Researcher: How does an antibody grip a mostly helical surface where aromatic and aliphatic side chains, which favor burial, lie among glutamines and glutamates that need polar partners? That is the problem posed by the UPF0342 protein HMPREF9708_00209 from Aerococcaceae.

Target: MTNINIYDTAHQLERDLRQLPAFQNLKEALEAIQQDAEAKELYEAFQQATQKLQFSQEEPSEKMMEDLQALYGKVTENPILKKLMENEQQLSLMMEEINQIIAKPLQEIYQMPSN

Starting Fv: VH: QVQLVQSGAEVKKPGASVKVSCKASGYTFTKYVINWMRQAPGQGLEWMGWIDPKDGGTTYADKFQGRVTFTLDTSISTAYMELSRLRSDDTAVYYCARGHKRLLPPKYWGQGTLVTVSS VL: DVVMTQSPLSLPVTLGQPASISCRSSQSLVDSLGLIFLHWYLQKPGQSPQLLIYLGSYRASGVPDRFSGSGSGTDFTLKISRVEAEDVGVYYCMQNPLLPWTFGQGTKLEIK

This is the structural model for those sequences.
């Protein structure tokens, strides 16, 4: 009974994640963006600029990168967007650590210790 | 076009101070921050902080807080880095570099200034 | 502080052969918008560092297309498809969103 509880454990992890201050702060930051037209427009403009950068097959022009830098400056100076990015970074780091913990047993099985 | 020219090499005793200059040309001095890095002999690069010529605002790496001061003379487009209470492990090549606070890394670097701290 | 770990630290390469340099960060350098805050510099002998690759994969102006950057999360790679004599020097990875900015230890590329 107690030796097979992997999905119960996964659901407990989900419940714990939902209760973390970092998760709640991220949720509040996303809601704040939707309620602030300036923050929302700036966030969308930055997303469009980074997508344009990703689709380019050529080296970005110096002007294109200066424009992106100016836009990024505005994003990081906006209090709502700054808070969003900080919370996203914090959660991303936590999720990477959790994924590494979860993956470790399988990695150990498939790896031979080497000296 | 864009050029950063640093002051010449210096030899100092432990406990002294050194002030390195970085004269910028080929661009509008107030549009970009000036970063300071150093590189001890045979070692990697270490970021010391920046100064923003637009408002004079500074950020120092914690390791150097209290020993380093960045200043400007905007009339001659020149940035200065002063490091006090020098120790032998401050022997390094010091670089200024034009850049941004975030996103883009510095592209234009000065030629470096060797500071030797020896008894 | 974000620790940047390069491998190998010494890289002897035959002219015309490919080279690969690894950089690993102690924290993710990818933000929620997909930007990669990992950059590569080359310091040729007796020179200041020169920017090669910024934001993970974009070549700086004037950098030959034999240089490429890739990776995500905490693991990044600089590749040189065919090493030339002018590629000799020390390669550094660097991150810049997290203060203090930090560099890898360097990888010395030499022609053997």
């Amino acid at each position: 009974m107690t030796n097979i509880n992997i999905y119960d454990t996964a659901h407990q992890l989900e419940r714990d994640l939902r209760q973390l201050p970092a998760f709640q702060n991220l949720k509040e930051a996303l809601e704040a963006i939707q309620q602030d037209a300036e923050a929302k427009e700036l966030y969308e403009a930055f997303q469009q600029a980074t997508q344009k950068l990703q689709f380019s097959q050529e080296e970005p022009s110096e002007k294109m990168m200066e424009d992106l830098q100016a836009l990024y400056g505005k994003v990081t100076e906006n209090p709502i967007l700054k808070k969003l990015m900080e919370n996203e970074q914090q959660l991303s780091l936590m999720m990477e650590e959790i994924n590494q913990i979860i993956a470790k047993p399988l990695q150990e099985i498939y790896q031979m210790p080497s000296n | 076009q864009v050029q950063l020219v640093q002051s010449g090499a210096e030899v100092k005793k432990p406990g002294a101070s050194v002030k390195v200059s970085c004269k910028a040309s080929g661009y509008t001095f107030t549009k970009y921050v000036i970063n300071w890095m150093r590189q001890a002999p045979g070692q990697g690069l270490e970021w010391m902080g920046w100064i923003d010529p637009k408002d004079g605002g500074t950020t120092y790496a914690d390791k150097f807080q209290g020993r380093v001061t960045f200043t400007l003379d905007t009339s001659i487009s020149t940035a200065y880095m002063e490091l006090s209470r020098l120790r032998s492990d401050d022997t390094a090549v010091y670089y200024c570099a034009r850049g941004h606070k975030r996103l883009l890394p510095p592209k234009y670097w000065g030629q470096g200034t060797l500071v030797t701290v020896s008894s | 502080d974000v620790v940047m770990t390069q491998s190998p630290l010494s890289l002897p390469v035959t002219l015309g052969q490919p080279a690969s340099i690894s950089c690993r960060s102690s924290q993710s350098l990818v933000d929620s918008l997909g930007l990669i805050f990992l950059h590569w510099y080359l310091q040729k002998p007796g020179q200041s560092p020169q920017l090669l690759i910024y934001l993970g994969s974009y070549r700086a102006s004037g950098v030959p297309d034999r240089f490429s950057g890739s990776g995500s999360g905490t693991d990044f790679t600089l590749k040189i498809s065919r090493v030339e004599a002018e590629d000799v020097g020390v390669y550094y990875c660097m991150q810049n969103p997290l203060l203090p900015w930090t560099f890898g230890q360097g990888t010395k590329l030499e022609i053997k």

Modeller: All structures and binding outcomes here come from computation, not measurement. Antibody residues carry a VH or VL label, and the rest are the target's. Numbering runs sequentially along each chain.

Researcher: Does VL Y58H, in CDR-L2, improve recognition of the target?

Modeller: No, predicted recognition is about the same. Neither version docks reliably, so contacts cannot be assigned. The start remains the parent sequence.

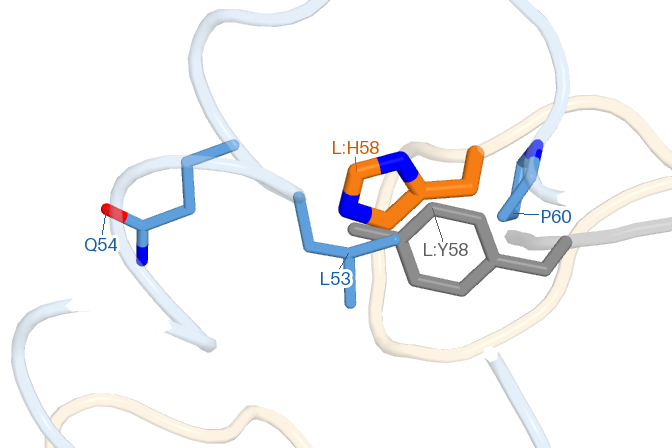
VL Y58H near target Leu53, Gln54 and Pro60, with the old side chain gray, the new one orange and target residues blue. Throughout, dashed lines are the polar contacts of just the one model drawn; the text goes by what most predictions agree on, which may be fewer bonds.

Researcher: What is the expected outcome of VL L35R, in CDR-L1?

Modeller: Binding is likely impaired, so the leucine stays. A charge may be unwelcome in place of this hydrophobic group, but without a dependable pose that is conjecture.

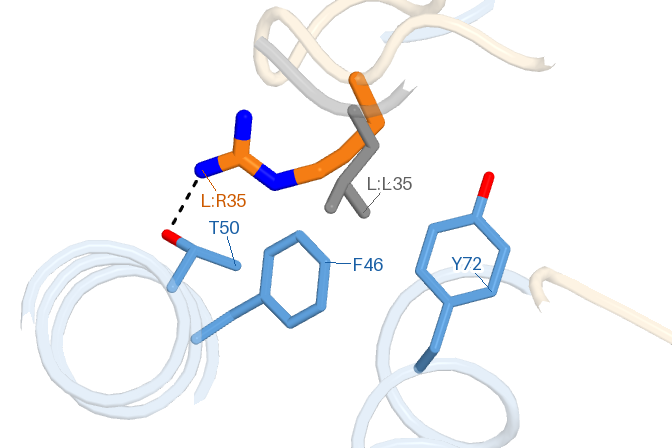
VL L35R near target Phe46, Thr50 and Tyr72.

Researcher: What does VL S28T/Y58T, spanning CDR-L1 and CDR-L2, do to binding?

Modeller: It leaves predicted binding essentially unchanged, and neither substitution is kept. The docking is still too uncertain to interpret.

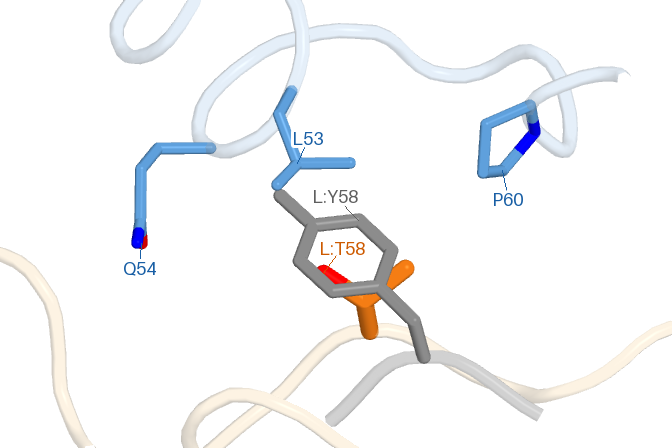
VL Y58T near target Leu53, Gln54 and Pro60.

Researcher: Is VL P97L, in CDR-L3, predicted to strengthen or weaken binding?

Modeller: To strengthen it, and this variant becomes the parent sequence. VL Leu97 makes no consistent target contact here, so contacts don't explain the gain. Proline restricts the backbone, and replacing it may let the loop adopt a more suitable shape.

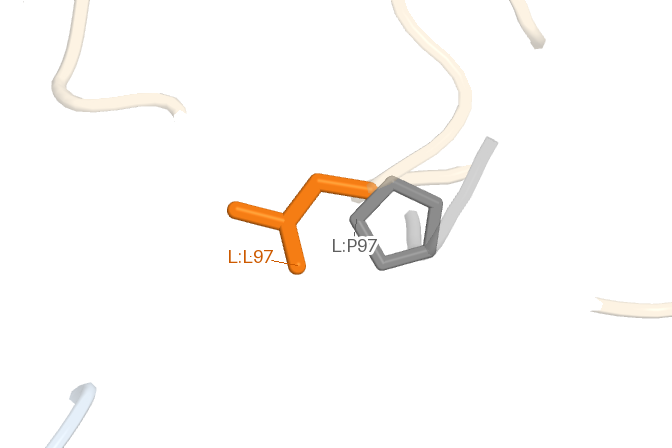
VL P97L, with no target residue close enough to draw.

Researcher: VL Leu33, in CDR-L1, rests against target Tyr43, Phe46, Tyr72 and Met85. Does L33F improve recognition?

Modeller: Yes, predicted recognition improves, and the substitution is carried forward. The ring keeps Tyr43, Phe46 and Met85, leaves Tyr72 and reaches Gln47 and Val75. A broad, flat side chain probably fills this aromatic patch better.

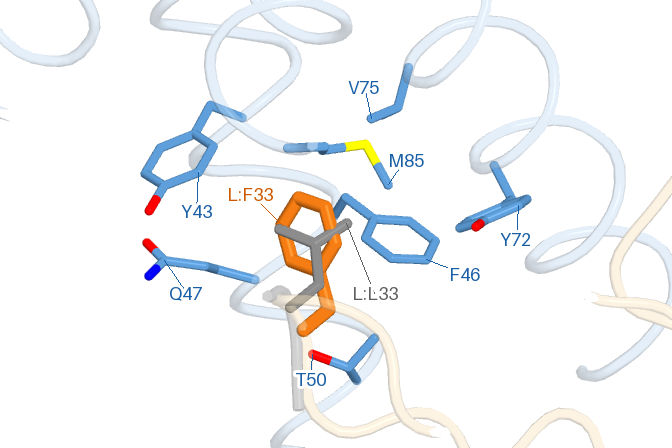
VL L33F among target Tyr43, Phe46, Gln47, Tyr72, Val75 and Met85.

Researcher: VL Tyr58 now lies against target Leu53 and Pro60. What is expected of Y58R?

Modeller: Binding is likely impaired, so the tyrosine stays. Arginine touches Leu53 and hydrogen-bonds to its backbone, but loses Pro60. VH Lys31 and VH Tyr32 gain polar contacts with Glu66, while the VL Arg59 salt bridge to Glu59 and the VH Leu104 backbone hydrogen bond to Gln69 disappear. The added charge may shift the interface unfavorably.

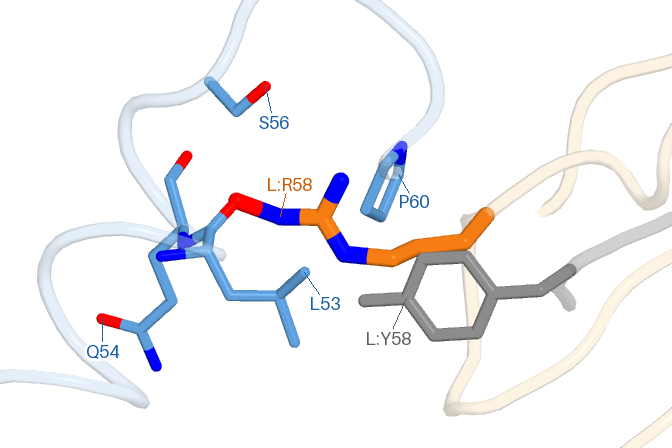
VL Y58R near target Leu53, Gln54, Ser56 and Pro60.

Researcher: In CDR-H3, VH Leu103 contacts target Leu68, Gln69 and Tyr72, while VH Lys107 has no regular partner. What does VH L103V/K107Q do?

Modeller: It impairs modelled binding and is dropped. Valine keeps Tyr72 and makes a backbone hydrogen bond to Gln69, but no longer packs against Leu68 or Gln69. VH Gln107 finds no lasting contact, and VL Phe33 loses Val75. Valine's shorter reach is a plausible cause, though the two substitutions aren't separated.

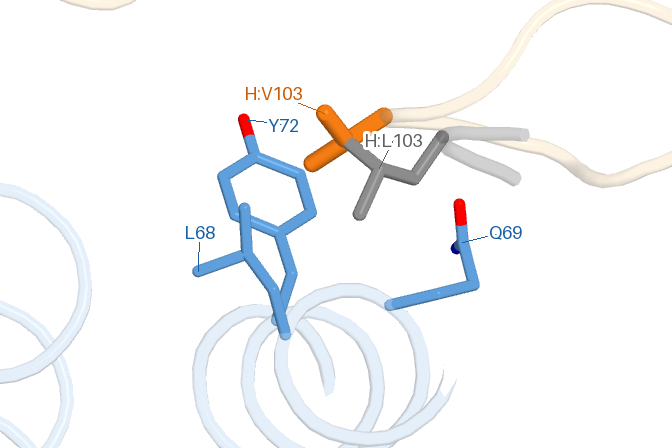
VH L103V beside target Leu68, Gln69 and Tyr72.

Researcher: VH Arg102, also in CDR-H3, lies against target Tyr72 and Thr76, hydrogen-bonding to Thr76 and, through its backbone, to Gln69. Does VH R102L/VL Y58I, which also replaces the tyrosine on Leu53 and Pro60, strengthen or weaken binding?

Modeller: Neither; predicted binding stays about the same, and the parent sequence stands. Both new side chains keep the old packing partners. The hydrogen bonds of VH position 102 go, as does the one from VH Leu104 to Gln69, but VH His100 gains one to Gln69, which may compensate.

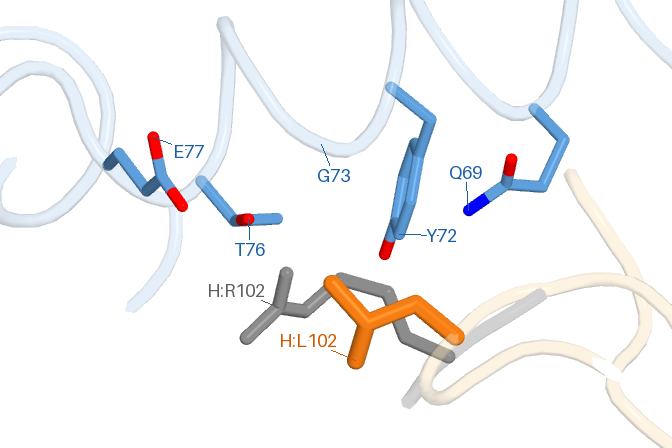
VH R102L near target Gln69, Tyr72, Thr76 and Glu77.

Researcher: VH R102K/VL Y54I changes that same arginine and a framework tyrosine touching target Met65. Does recognition improve?

Modeller: Yes, it is predicted to, and both substitutions are kept. VH Lys102 retains Tyr72 and the backbone bond to Gln69 but gives up Thr76. VL Ile54 still meets Met65, now joined by VL Tyr58, and VL Arg59 adds a backbone hydrogen bond to Glu59. The smaller isoleucine may let CDR-L2 settle closer, but neither substitution can be credited alone.

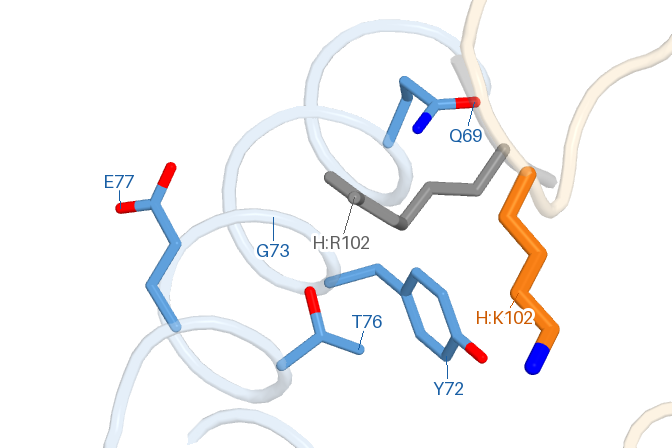
VH R102K near target Gln69, Tyr72, Thr76 and Glu77.

Researcher: VL Ser61, in CDR-L2, only grazes target Glu62. How should S61G compare with the parent sequence?

Modeller: Binding is likely comparable, and the serine stays. Glycine has no persistent contact, and the VL Arg59 backbone bond to Glu59 is lost, suggesting that neither interaction contributes much.

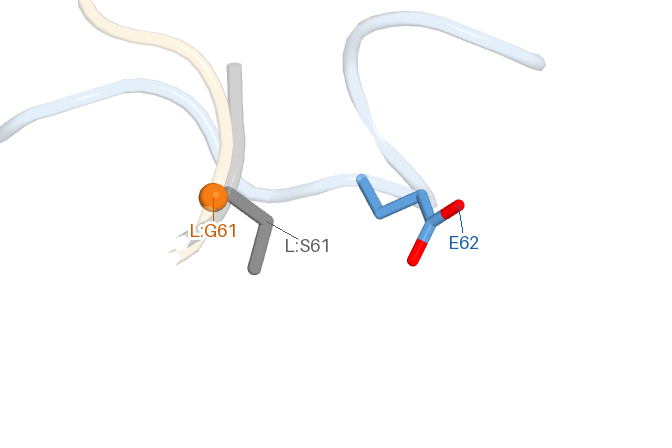
VL S61G beside target Glu62.

Researcher: VL Ser32, in CDR-L1, touches and hydrogen-bonds to target Glu88. What does S32T do?

Modeller: It leaves computed binding about the same and isn't adopted. Threonine makes the same contacts, presumably because it also offers a hydroxyl to the carboxylate.

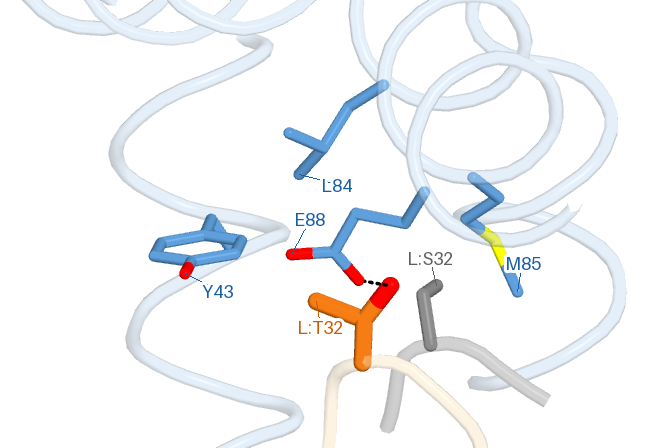
VL S32T near target Tyr43, Leu84, Met85 and Glu88.

Researcher: VL Phe37, in the same loop, leans on target Tyr72. Does F37S strengthen or weaken binding?

Modeller: It is predicted to weaken it, so the phenylalanine remains. Serine makes no stable target contact, and is probably too short and polar to replace packing between aromatic rings.

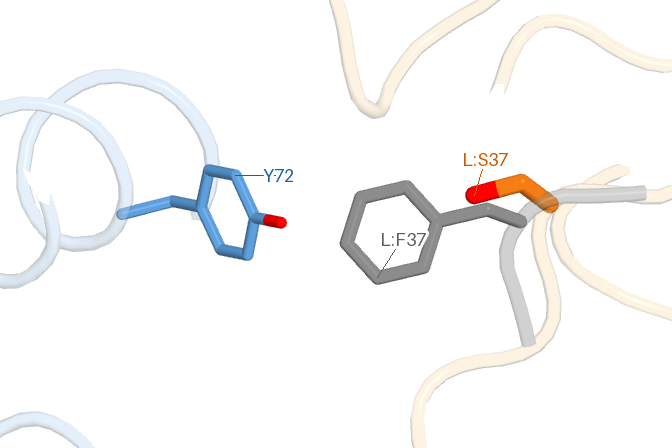
VL F37S beside target Tyr72.

Researcher: VH Lys102 touches target Tyr72 and bonds to Gln69 through its backbone. Does K102G improve recognition?

Modeller: Yes, predicted recognition improves, making this the parent sequence. Glycine loses Tyr72 but keeps the backbone bond. VH Lys54 gains a salt bridge to Glu77 and VL Leu98 reaches Gln89, while VL Phe33 loses Val75 and Met85, and VL Arg59 loses its backbone bond to Glu59. Arginine, leucine and lysine are all bulky by comparison, so glycine's small size or flexibility may let the antibody seat differently.

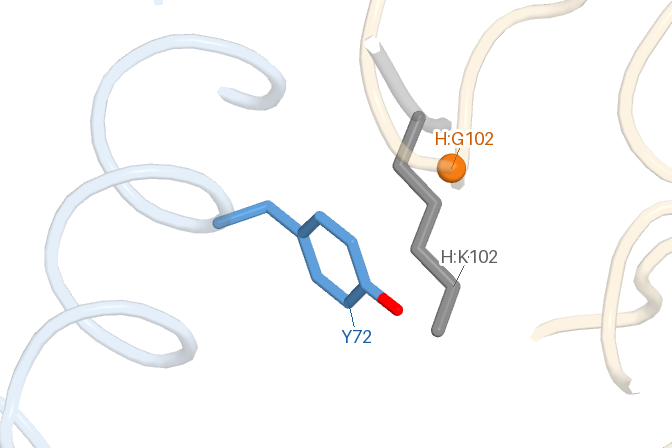
VH K102G beside target Tyr72.

Researcher: VH Leu104, in CDR-H3, sits against target Met65 and Gln69, with a backbone bond to the latter. What is expected of L104I?

Modeller: Binding is likely comparable, and the leucine stays. Isoleucine preserves those contacts, suggesting that either shape fits. The salt bridges from VH Lys54 to Glu77 and VH Lys107 to Glu62 vanish at little apparent cost.

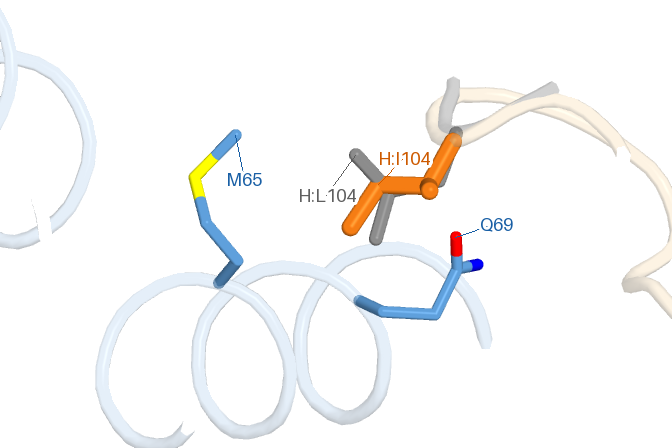
VH L104I beside target Met65 and Gln69.

Researcher: Which variant ranks highest overall?

Modeller: The one that differs from the start by VH R102G and VL L33F/Y54I/P97L. Its predicted binding is far better than the start's, though the modelled interface is only moderately certain.

Its sequence: VH: QVQLVQSGAEVKKPGASVKVSCKASGYTFTKYVINWMRQAPGQGLEWMGWIDPKDGGTTYADKFQGRVTFTLDTSISTAYMELSRLRSDDTAVYYCARGHKGLLPPKYWGQGTLVTVSS VL: DVVMTQSPLSLPVTLGQPASISCRSSQSLVDSFGLIFLHWYLQKPGQSPQLLIILGSYRASGVPDRFSGSGSGTDFTLKISRVEAEDVGVYYCMQNLLLPWTFGQGTKLEIK

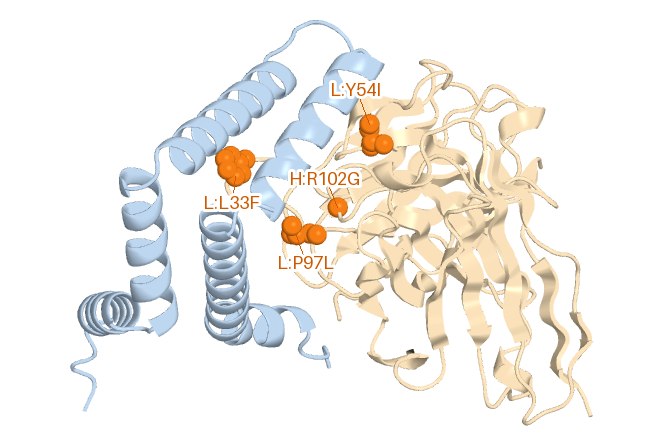
The whole final complex, with the target pale blue, the antibody pale orange and side chains that differ from the start as orange spheres.

Researcher: What does this target want from a binder?

Modeller: The predictions favor aromatic rings in CDR-L1, with VL Phe33 against target Tyr43, Phe46, Gln47 and Thr50, and VL Phe37 against Tyr72. Nearby, VL Leu35 covers Phe46 and Thr50. In CDR-H3 they favor glycine at VH 102, leucine at VH 103 and leucine or isoleucine at VH 104, which together offer backbone hydrogen bonds to Gln69 and cover Met65, Leu68 and Tyr72.

Leucine is preferred to proline at VL 97, and touches Gln89 in the final model. VL Ile54 on Met65 is supported only as part of a pair. Serine or threonine at VL 32 suits Glu88, while the salt bridges to Glu62 and Glu77 appear dispensable.

The predictions argue against arginine at VL 35 or VL 58, serine at VL 37 and, less certainly, a shorter side chain at VH 103.